Mutations in a nanobody designed against a VRR-NUC domain protein

A binder at this site on the VRR-NUC domain-containing protein from Bacillota faced a mixed chemical problem. Hydrophobic side chains on a strand and a neighbouring helix lay beside accessible backbone groups and among charges of both signs. Covering the nonpolar surface meant also providing partners for the polar groups that would lose their water. All structures and effects described here were computed, and none came from binding measurements.

Target sequence: MLEREVEKYFKEQVENTSSYCLKFTSPGTRGVPDRIVVSDRGVFFVELKRPKGGRLSPWQRRWRKKFRDLGHEVIVIHDKEGVDDFVNCYLA

Starting nanobody (VHH) sequence: QVQLQESGGGTVQPGGSLKLSCSAAPERGVRIYSMGWFRQAPGQEREFVAGIRWVSRSTYYADSVKGRFTISRDNAMNAVYLQMNSVKAEDTAVYYCAAGTTLSLSSDSEEYDYWGQGTQVTVSS

Co-folded model of the target and the binder:
């Protein structure tokens, strides 16, 4: 399963809960989380990776640590099961 | 921040059993998404052993321990356990409890943000 397929599935499942799945970018800055999910249960930062061999890049690791040091978690999801778990346990 | 404390390590004979425990003490407002066990033998890289999703309790195991080890969690105690059965000499290592934000139970240690100090497991006759 390709990373793009995980991303498509993630967006579809999140939006089925009446939540917003928005692409997060910071021009000129590498490695910020891929997505912001805005829901009535909270705001979540999410990094999506491919199922096999998907690893956080050095820039993504650095930003994940920076977010964590300020009290914000970046959730990492590599597959359909992780997407389903996120939606069912944190958005439903 | 999440404080993790392992216990239950020790010496066990080949074929025997041992149960490791990890207590978790998250600071107020800090959520646990997943926990797992890693291990490191002398001269080796730290390797993934088992993981559990916190809310759903679904689990994932390294191939080397499937069928022999079981990870579980206790709702009341904020604790995660690793039941080690049919242990082998190659299971000798320092075992580390880890907590992170991966929901795919990744073997990538960089996806786990909080680590215990480790507990030694020695398999010897």

Residues are numbered sequentially along each chain, not by an antibody scheme. In the starting model, the binder's CDR3 ran along the target strand containing Ile75, Val76 and Ile77, while CDR1 and CDR2 met the helix carrying Asp85 and Tyr90. Every mutation was made in the binder, and each mutant was compared with the parent sequence, meaning the best design up to that point.

Mutant 1. V55A and S56D altered CDR2, where Val55 had packed against target Cys89 and Tyr90, and Ser56 had hydrogen-bonded to target Asp85. With both mutations, the binder was predicted to rank far below the parent sequence. No reliable pose emerged. Lost packing and repulsion between neighbouring carboxylates were both plausible causes, but could not be separated.

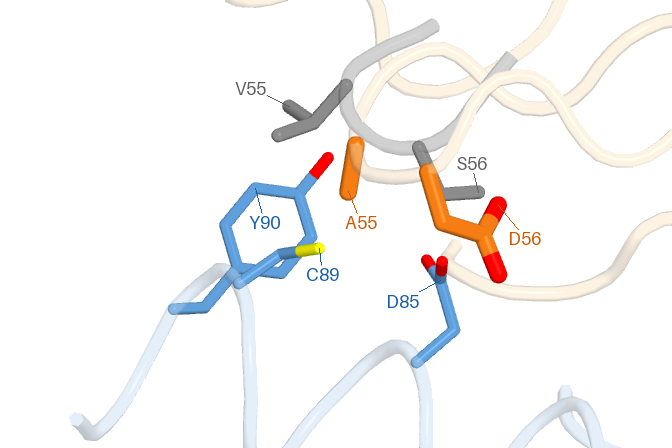
V55A and S56D laid onto the parent's pose near Asp85, Cys89 and Tyr90, with old side chains gray, new ones orange and target residues blue, as in all close-ups. Throughout, dashed lines are the polar contacts of just the one model drawn; the description keeps to bonds found in a majority of the models.

Mutant 2. L105F replaced a CDR3 leucine that made no persistent contact with the target. The predicted outcome was a gain of affinity, and the mutation was carried forward. Phe105 also lacked a steady contact, so the interface did not explain the gain; an effect on loop conformation was possible.

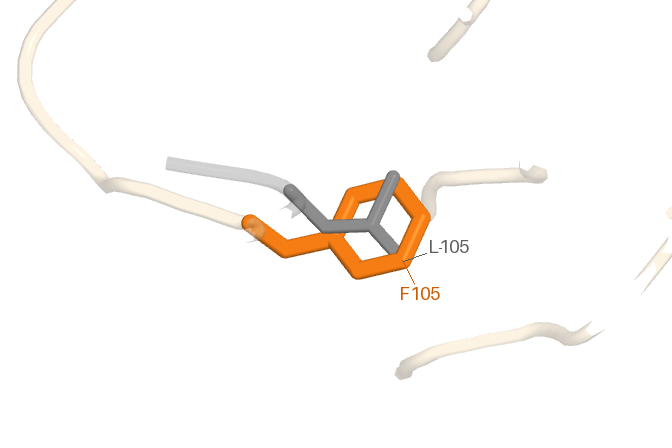
L105F, with no target residue close enough to be drawn.

Mutant 3. S104G and E110D were combined in CDR3. Ser104 had packed against target Ile77 and His78 and hydrogen-bonded to Asp79 and the backbone of His78 and Asp79. Glu110 had lain against target Arg61, with a backbone hydrogen bond to Arg64. Introduced into the parent sequence, the pair severely impaired predicted binding. The complex could not be modelled with confidence. Removing the hydroxyl, shortening the acid or both may have loosened the loop in this parent.

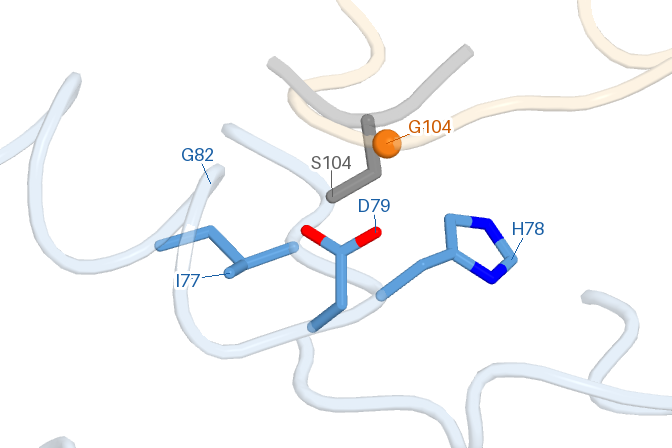
S104G near target Ile77, His78, Asp79 and Gly82.

Mutant 4. S56N and S106T changed the CDR2 serine bonded to target Asp85 and a CDR3 serine that only grazed target His78. With these mutations, affinity was expected to fall sharply. No dependable arrangement was found. Both replacements were larger than serine and may have fitted poorly, although neither was tested alone.

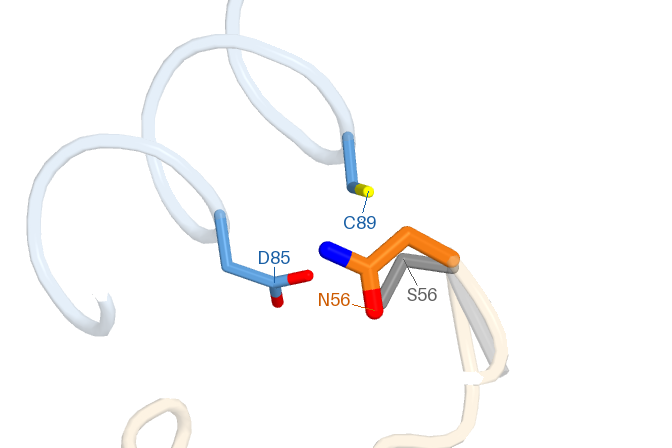
S56N laid onto the parent's pose near target Asp85 and Cys89.

Mutant 5. L103Y replaced the CDR3 leucine that packed against target Ile75, Ile77 and Phe86 and shared backbone hydrogen bonding with Val76. According to the prediction, this mutant bound far worse than the parent sequence. Its placement was uncertain. The tyrosine hydroxyl may have been costly to bury among these hydrophobic side chains.

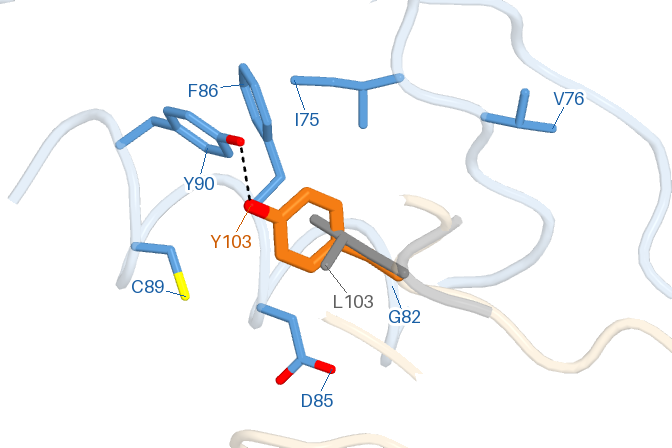
L103Y near target Ile75, Val76, Gly82, Asp85, Phe86, Cys89 and Tyr90.

Mutant 6. E111T shortened a CDR3 glutamate that had packed against target Leu56, Val76 and His78, hydrogen-bonded to His78 and bonded through its backbone to Arg64. With E111T, the binder likely ranked far below the parent sequence. Thr111 retained only the Val76 contact, and the pose shifted. Binder Arg53 gained a salt bridge to target Asp79 and binder Tyr60 reached target Pro51 and His78, but CDR1 lost packing against target Glu73, Ile75 and Tyr90. Threonine probably lacked the reach to hold the original arrangement.

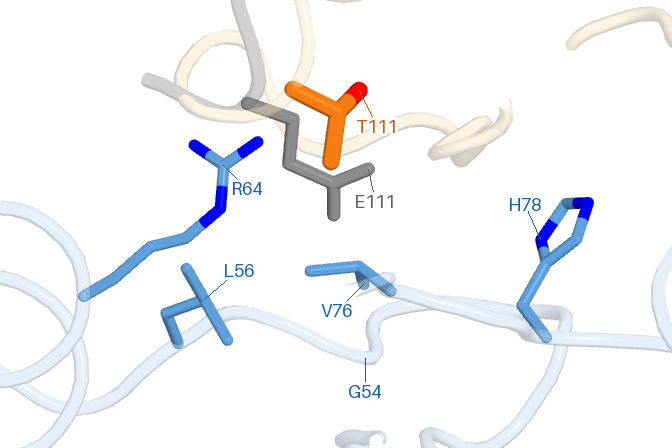
E111T near target Gly54, Leu56, Arg64, Val76 and His78.

Mutant 7. Y33M removed a CDR1 ring that rested against target Glu73, Ile75 and Tyr90. The predicted outcome was a large loss of affinity. No convincing complex was obtained. Flexible methionine presumably could not replace a flat, rigid side chain suited to a partly polar surface.

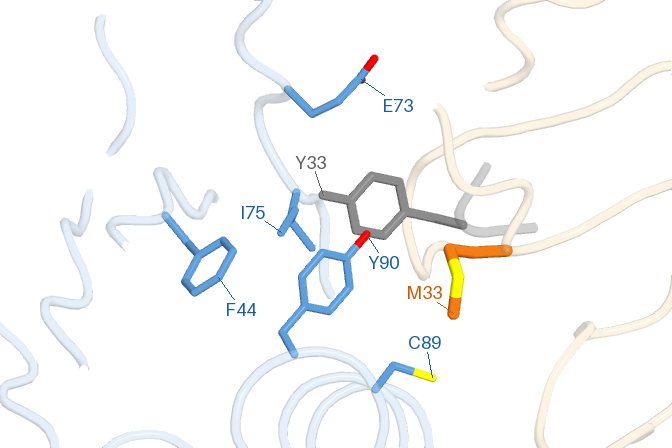
Y33M near target Phe44, Glu73, Ile75, Cys89 and Tyr90.

Mutant 8. S104L exchanged the serine that packed against target Ile77 and His78 and bonded to the His78–Asp79 loop. Swapped into the parent sequence, leucine greatly weakened predicted binding. The mutant had no well-defined pose. A bulky side chain may have lacked room so near the target backbone.

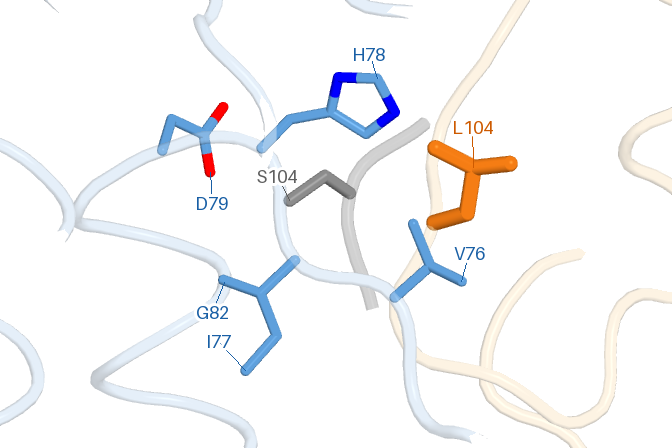
S104L near target Val76, Ile77, His78, Asp79 and Gly82.

Mutant 9. I32V removed one carbon from a CDR1 residue that only brushed target Tyr90. Affinity was expected to decrease greatly. The binder could no longer be placed reliably. So marginal a contact did not explain this result, and Ile32 may instead have supported the shape of CDR1.

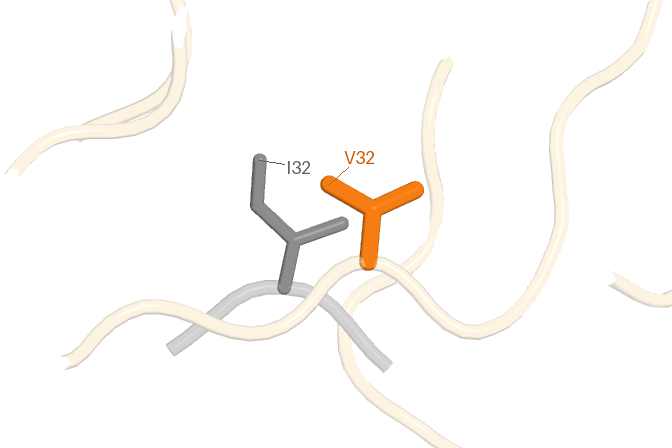
I32V, with no target residue close enough to be drawn.

Mutant 10. S104H was paired with D113S in CDR3. Ser104 had bonded to the target's His78–Asp79 loop, while Asp113 had formed salt bridges with target Arg64 and Arg68, despite lying near the like-charged Glu73. The mutant was predicted to bind far worse than the parent sequence. Its pose was unresolved. Either crowding by histidine or loss of the salt bridges could have been responsible.

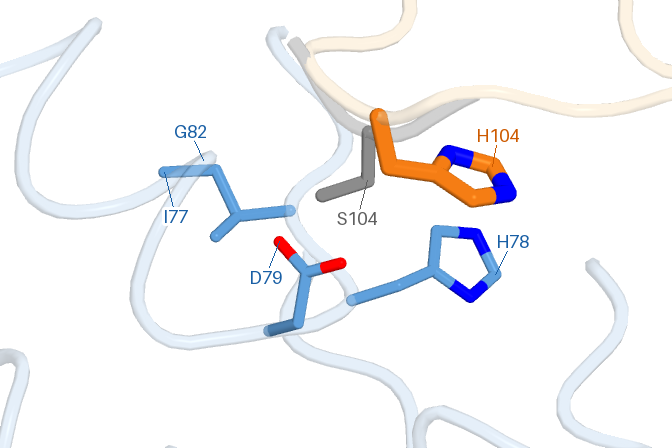
S104H near target Ile77, His78, Asp79 and Gly82.

Mutant 11. S104D introduced an acid in place of the serine hydrogen-bonded to target Asp79 and the adjacent backbone. With S104D, the binder likely ranked far below the parent sequence. No trustworthy pose resulted. Aspartate added bulk and would probably have been repelled by Asp79.

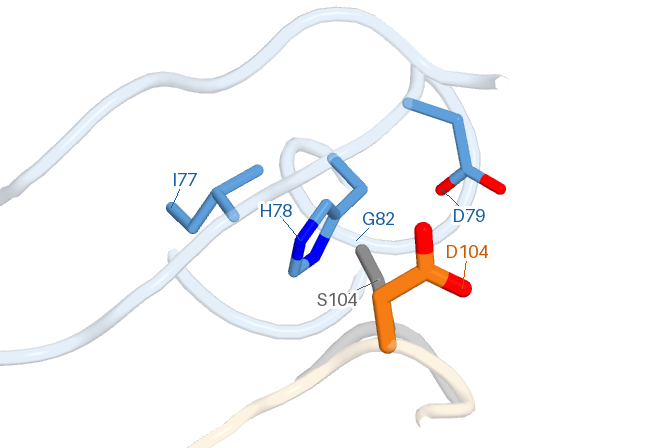
S104D near target Ile77, His78, Asp79 and Gly82.

Mutant 12. T102E and L103F changed adjacent CDR3 residues. Thr102 had hydrogen-bonded to the backbone of target Val76, and Leu103 had paired with that backbone while packing against Ile75, Ile77 and Phe86. The predicted outcome was a gain of affinity, and both mutations were carried forward. Glu102 formed a salt bridge with target Arg64, packed against Val76 and hydrogen-bonded to His78. Phe103 kept the leucine's contacts, added target Gly82, Asp85 and Tyr90, and extended the backbone pairing to His78.

The pose also shifted. Binder Val30 met target Arg68, and binder Arg31 and Tyr33 gained hydrogen bonds to target Tyr90 and Glu73, respectively. Packing was lost between binder Tyr33, Arg53 and Val55 and target Ile75, Asp85 and Tyr90, respectively. Charge pairing and fuller hydrophobic coverage may both have helped. The accommodation of phenylalanine suggested that the hydroxyl, more than ring size, had hindered mutant 5, although position 102 also differed.

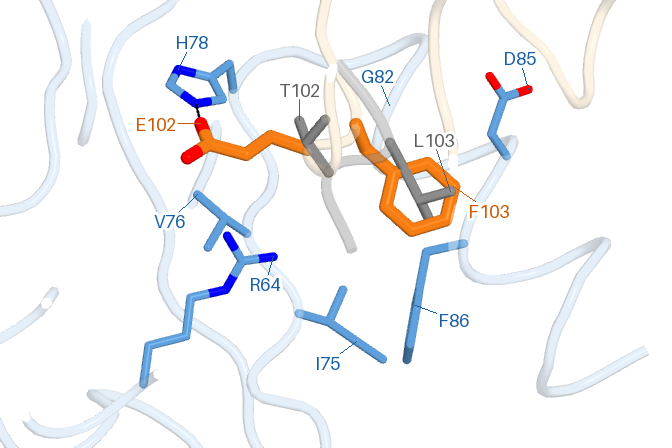
L103F and T102E near target Arg64, Ile75, Val76, His78, Gly82, Asp85 and Phe86.

Mutant 13. S104G was made alone in the new parent, where Ser104 merely packed against target His78. The mutation boosted predicted binding and was carried forward. Gly104 made only glancing contact with target His78 and Asp79. With the serine's hydrogen bonds already gone, glycine may have relieved crowding or allowed a better backbone conformation. Mutant 3 had differed both in its parent and in carrying E110D.

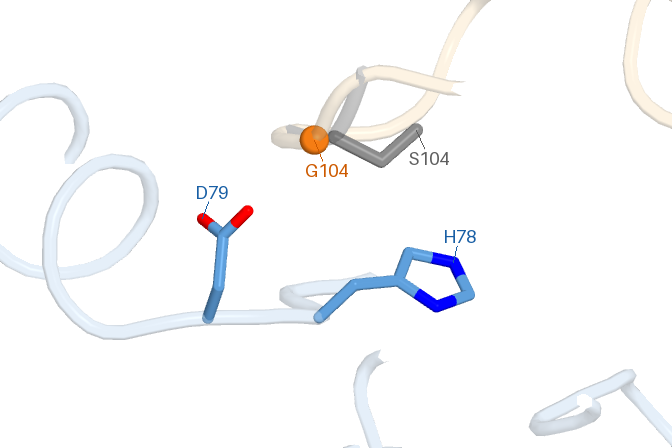
S104G near target His78 and Asp79.

Mutant 14. G29Q added a side chain at a CDR1 position that lightly contacted target Arg68. Affinity was expected to stay about the same, and the parent sequence was retained. Gln29 packed against target Gly71, a contact that was probably too peripheral to matter.

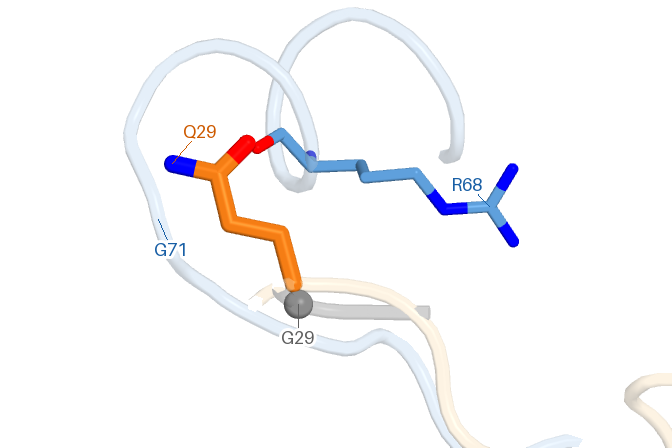
G29Q near target Arg68 and Gly71.

Mutant 15. R53S removed a CDR2 arginine that formed salt bridges with target Asp79 and Glu81 and packed against the latter. According to the prediction, this mutant bound far worse than the parent sequence. No credible pose remained. Short, neutral serine probably left this acidic patch without a partner.

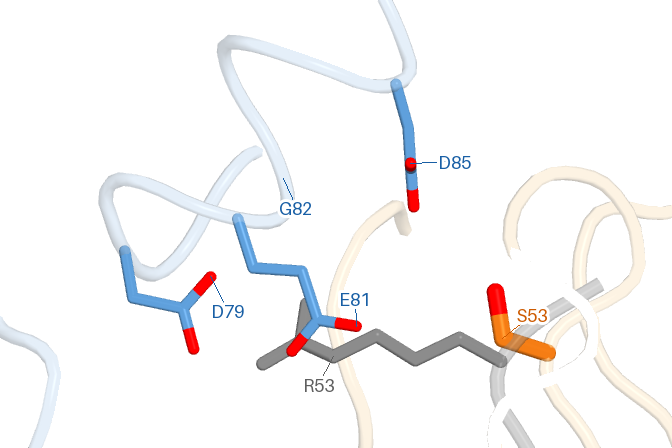
R53S near target Asp79, Glu81, Gly82 and Asp85.

Mutant 16. R31S was combined with the reversion E102T. Arg31 had hydrogen-bonded to target Tyr90, while Glu102 had engaged target Arg64, Val76 and His78. With both mutations, the binder likely ranked below the parent sequence. Ser31 only skimmed target Glu73 and Tyr90, and Thr102 kept just the Val76 packing. The lost polar interactions offered a reasonable explanation, but their separate contributions were unknown.

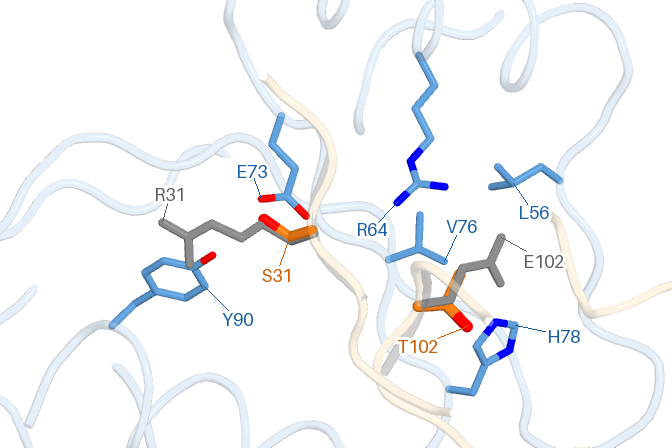
E102T and R31S near target Leu56, Arg64, Glu73, Val76, His78 and Tyr90.

Mutant 17. G104T placed a branched side chain where glycine had faintly contacted target His78 and Asp79. The predicted outcome was a loss of affinity. Thr104 packed against His78, much as serine had. That both ranked below glycine in this background suggested that space or backbone freedom was worth more than the contact.

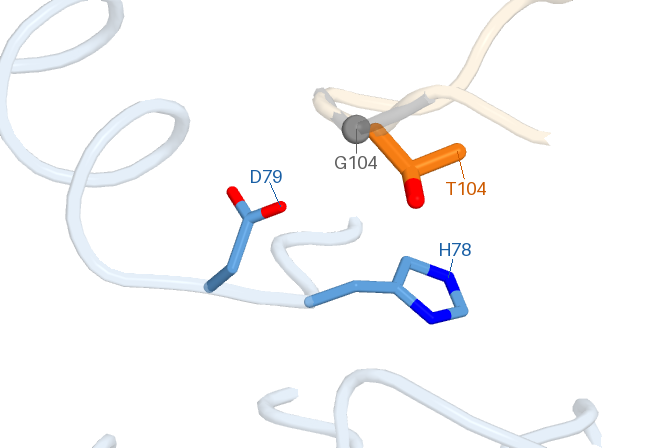
G104T near target His78 and Asp79.

Mutant 18. D108E lengthened a CDR3 acid that formed a salt bridge with target Arg55. Introduced into the parent sequence, it did not appreciably alter predicted binding and was not retained. Glu108 had no lasting target contact, and binder Glu110 also lost its bridge to Arg55. These ion pairs may have contributed little, as is common for charges exposed to water.

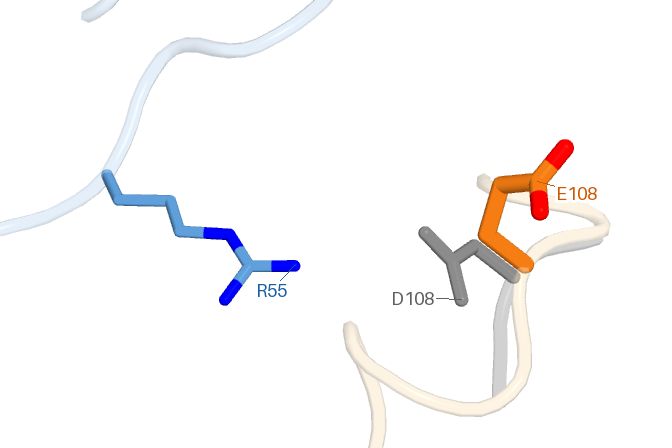
D108E near target Arg55.

Mutant 19. V55A was made alone, with Val55 now packed against target Asp85. Affinity was expected to decrease. Ala55 still touched Asp85, but presumably covered less of the helix surface.

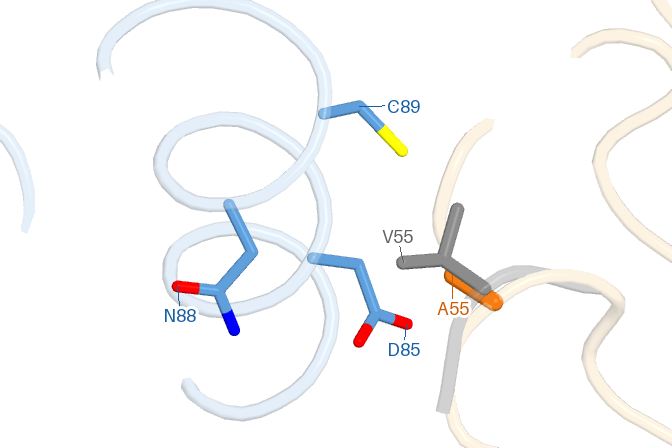
V55A near target Asp85, Asn88 and Cys89.

The best design overall was mutant 13, which carried T102E, L103F, S104G and L105F. It was predicted to bind far better than the starting design, and its interface was modelled with confidence.

Final sequence: QVQLQESGGGTVQPGGSLKLSCSAAPERGVRIYSMGWFRQAPGQEREFVAGIRWVSRSTYYADSVKGRFTISRDNAMNAVYLQMNSVKAEDTAVYYCAAGTEFGFSSDSEEYDYWGQGTQVTVSS

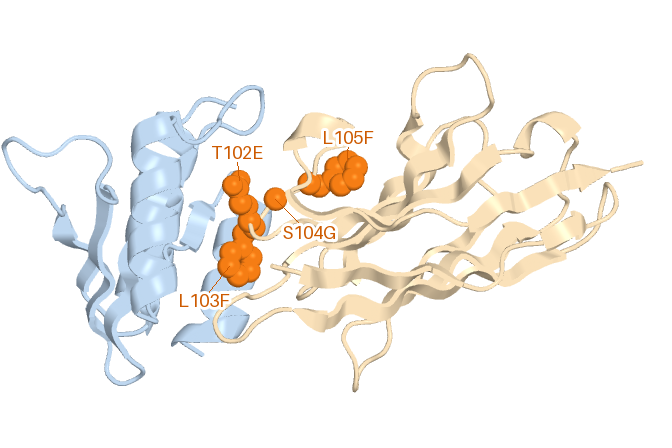
The whole final complex, with the target pale blue, the binder pale orange and side chains that differ from the start as orange spheres.

Taken together, the predictions favored a CDR3 paired with the target backbone at Val76 and His78, with a hydrophobic side chain at binder position 103 covering target Ile75, Ile77, Phe86 and Tyr90. Phenylalanine suited this role when introduced alongside Glu102, an acid able to reach target Arg64 and His78. With that pair in place, glycine was preferred at 104. Phe105 was favored without a steady contact of its own.

Around this core, the models favored a long, basic side chain at binder position 53 for target Asp79 and Glu81, tyrosine at 33 for target Glu73 and Tyr90, valine over alanine at 55, and isoleucine over valine at 32. Binder Ser56, Ser58 and Tyr60 supplied hydrogen bonds to target Glu81, although their individual value was not established. The predictions argued against tyrosine at 103, bulk or negative charge at 104 and, at least in the earlier pose, shortening Glu111 to threonine. Extra contact at binder position 29 and salt bridges from 108 and 110 to target Arg55 appeared to matter little.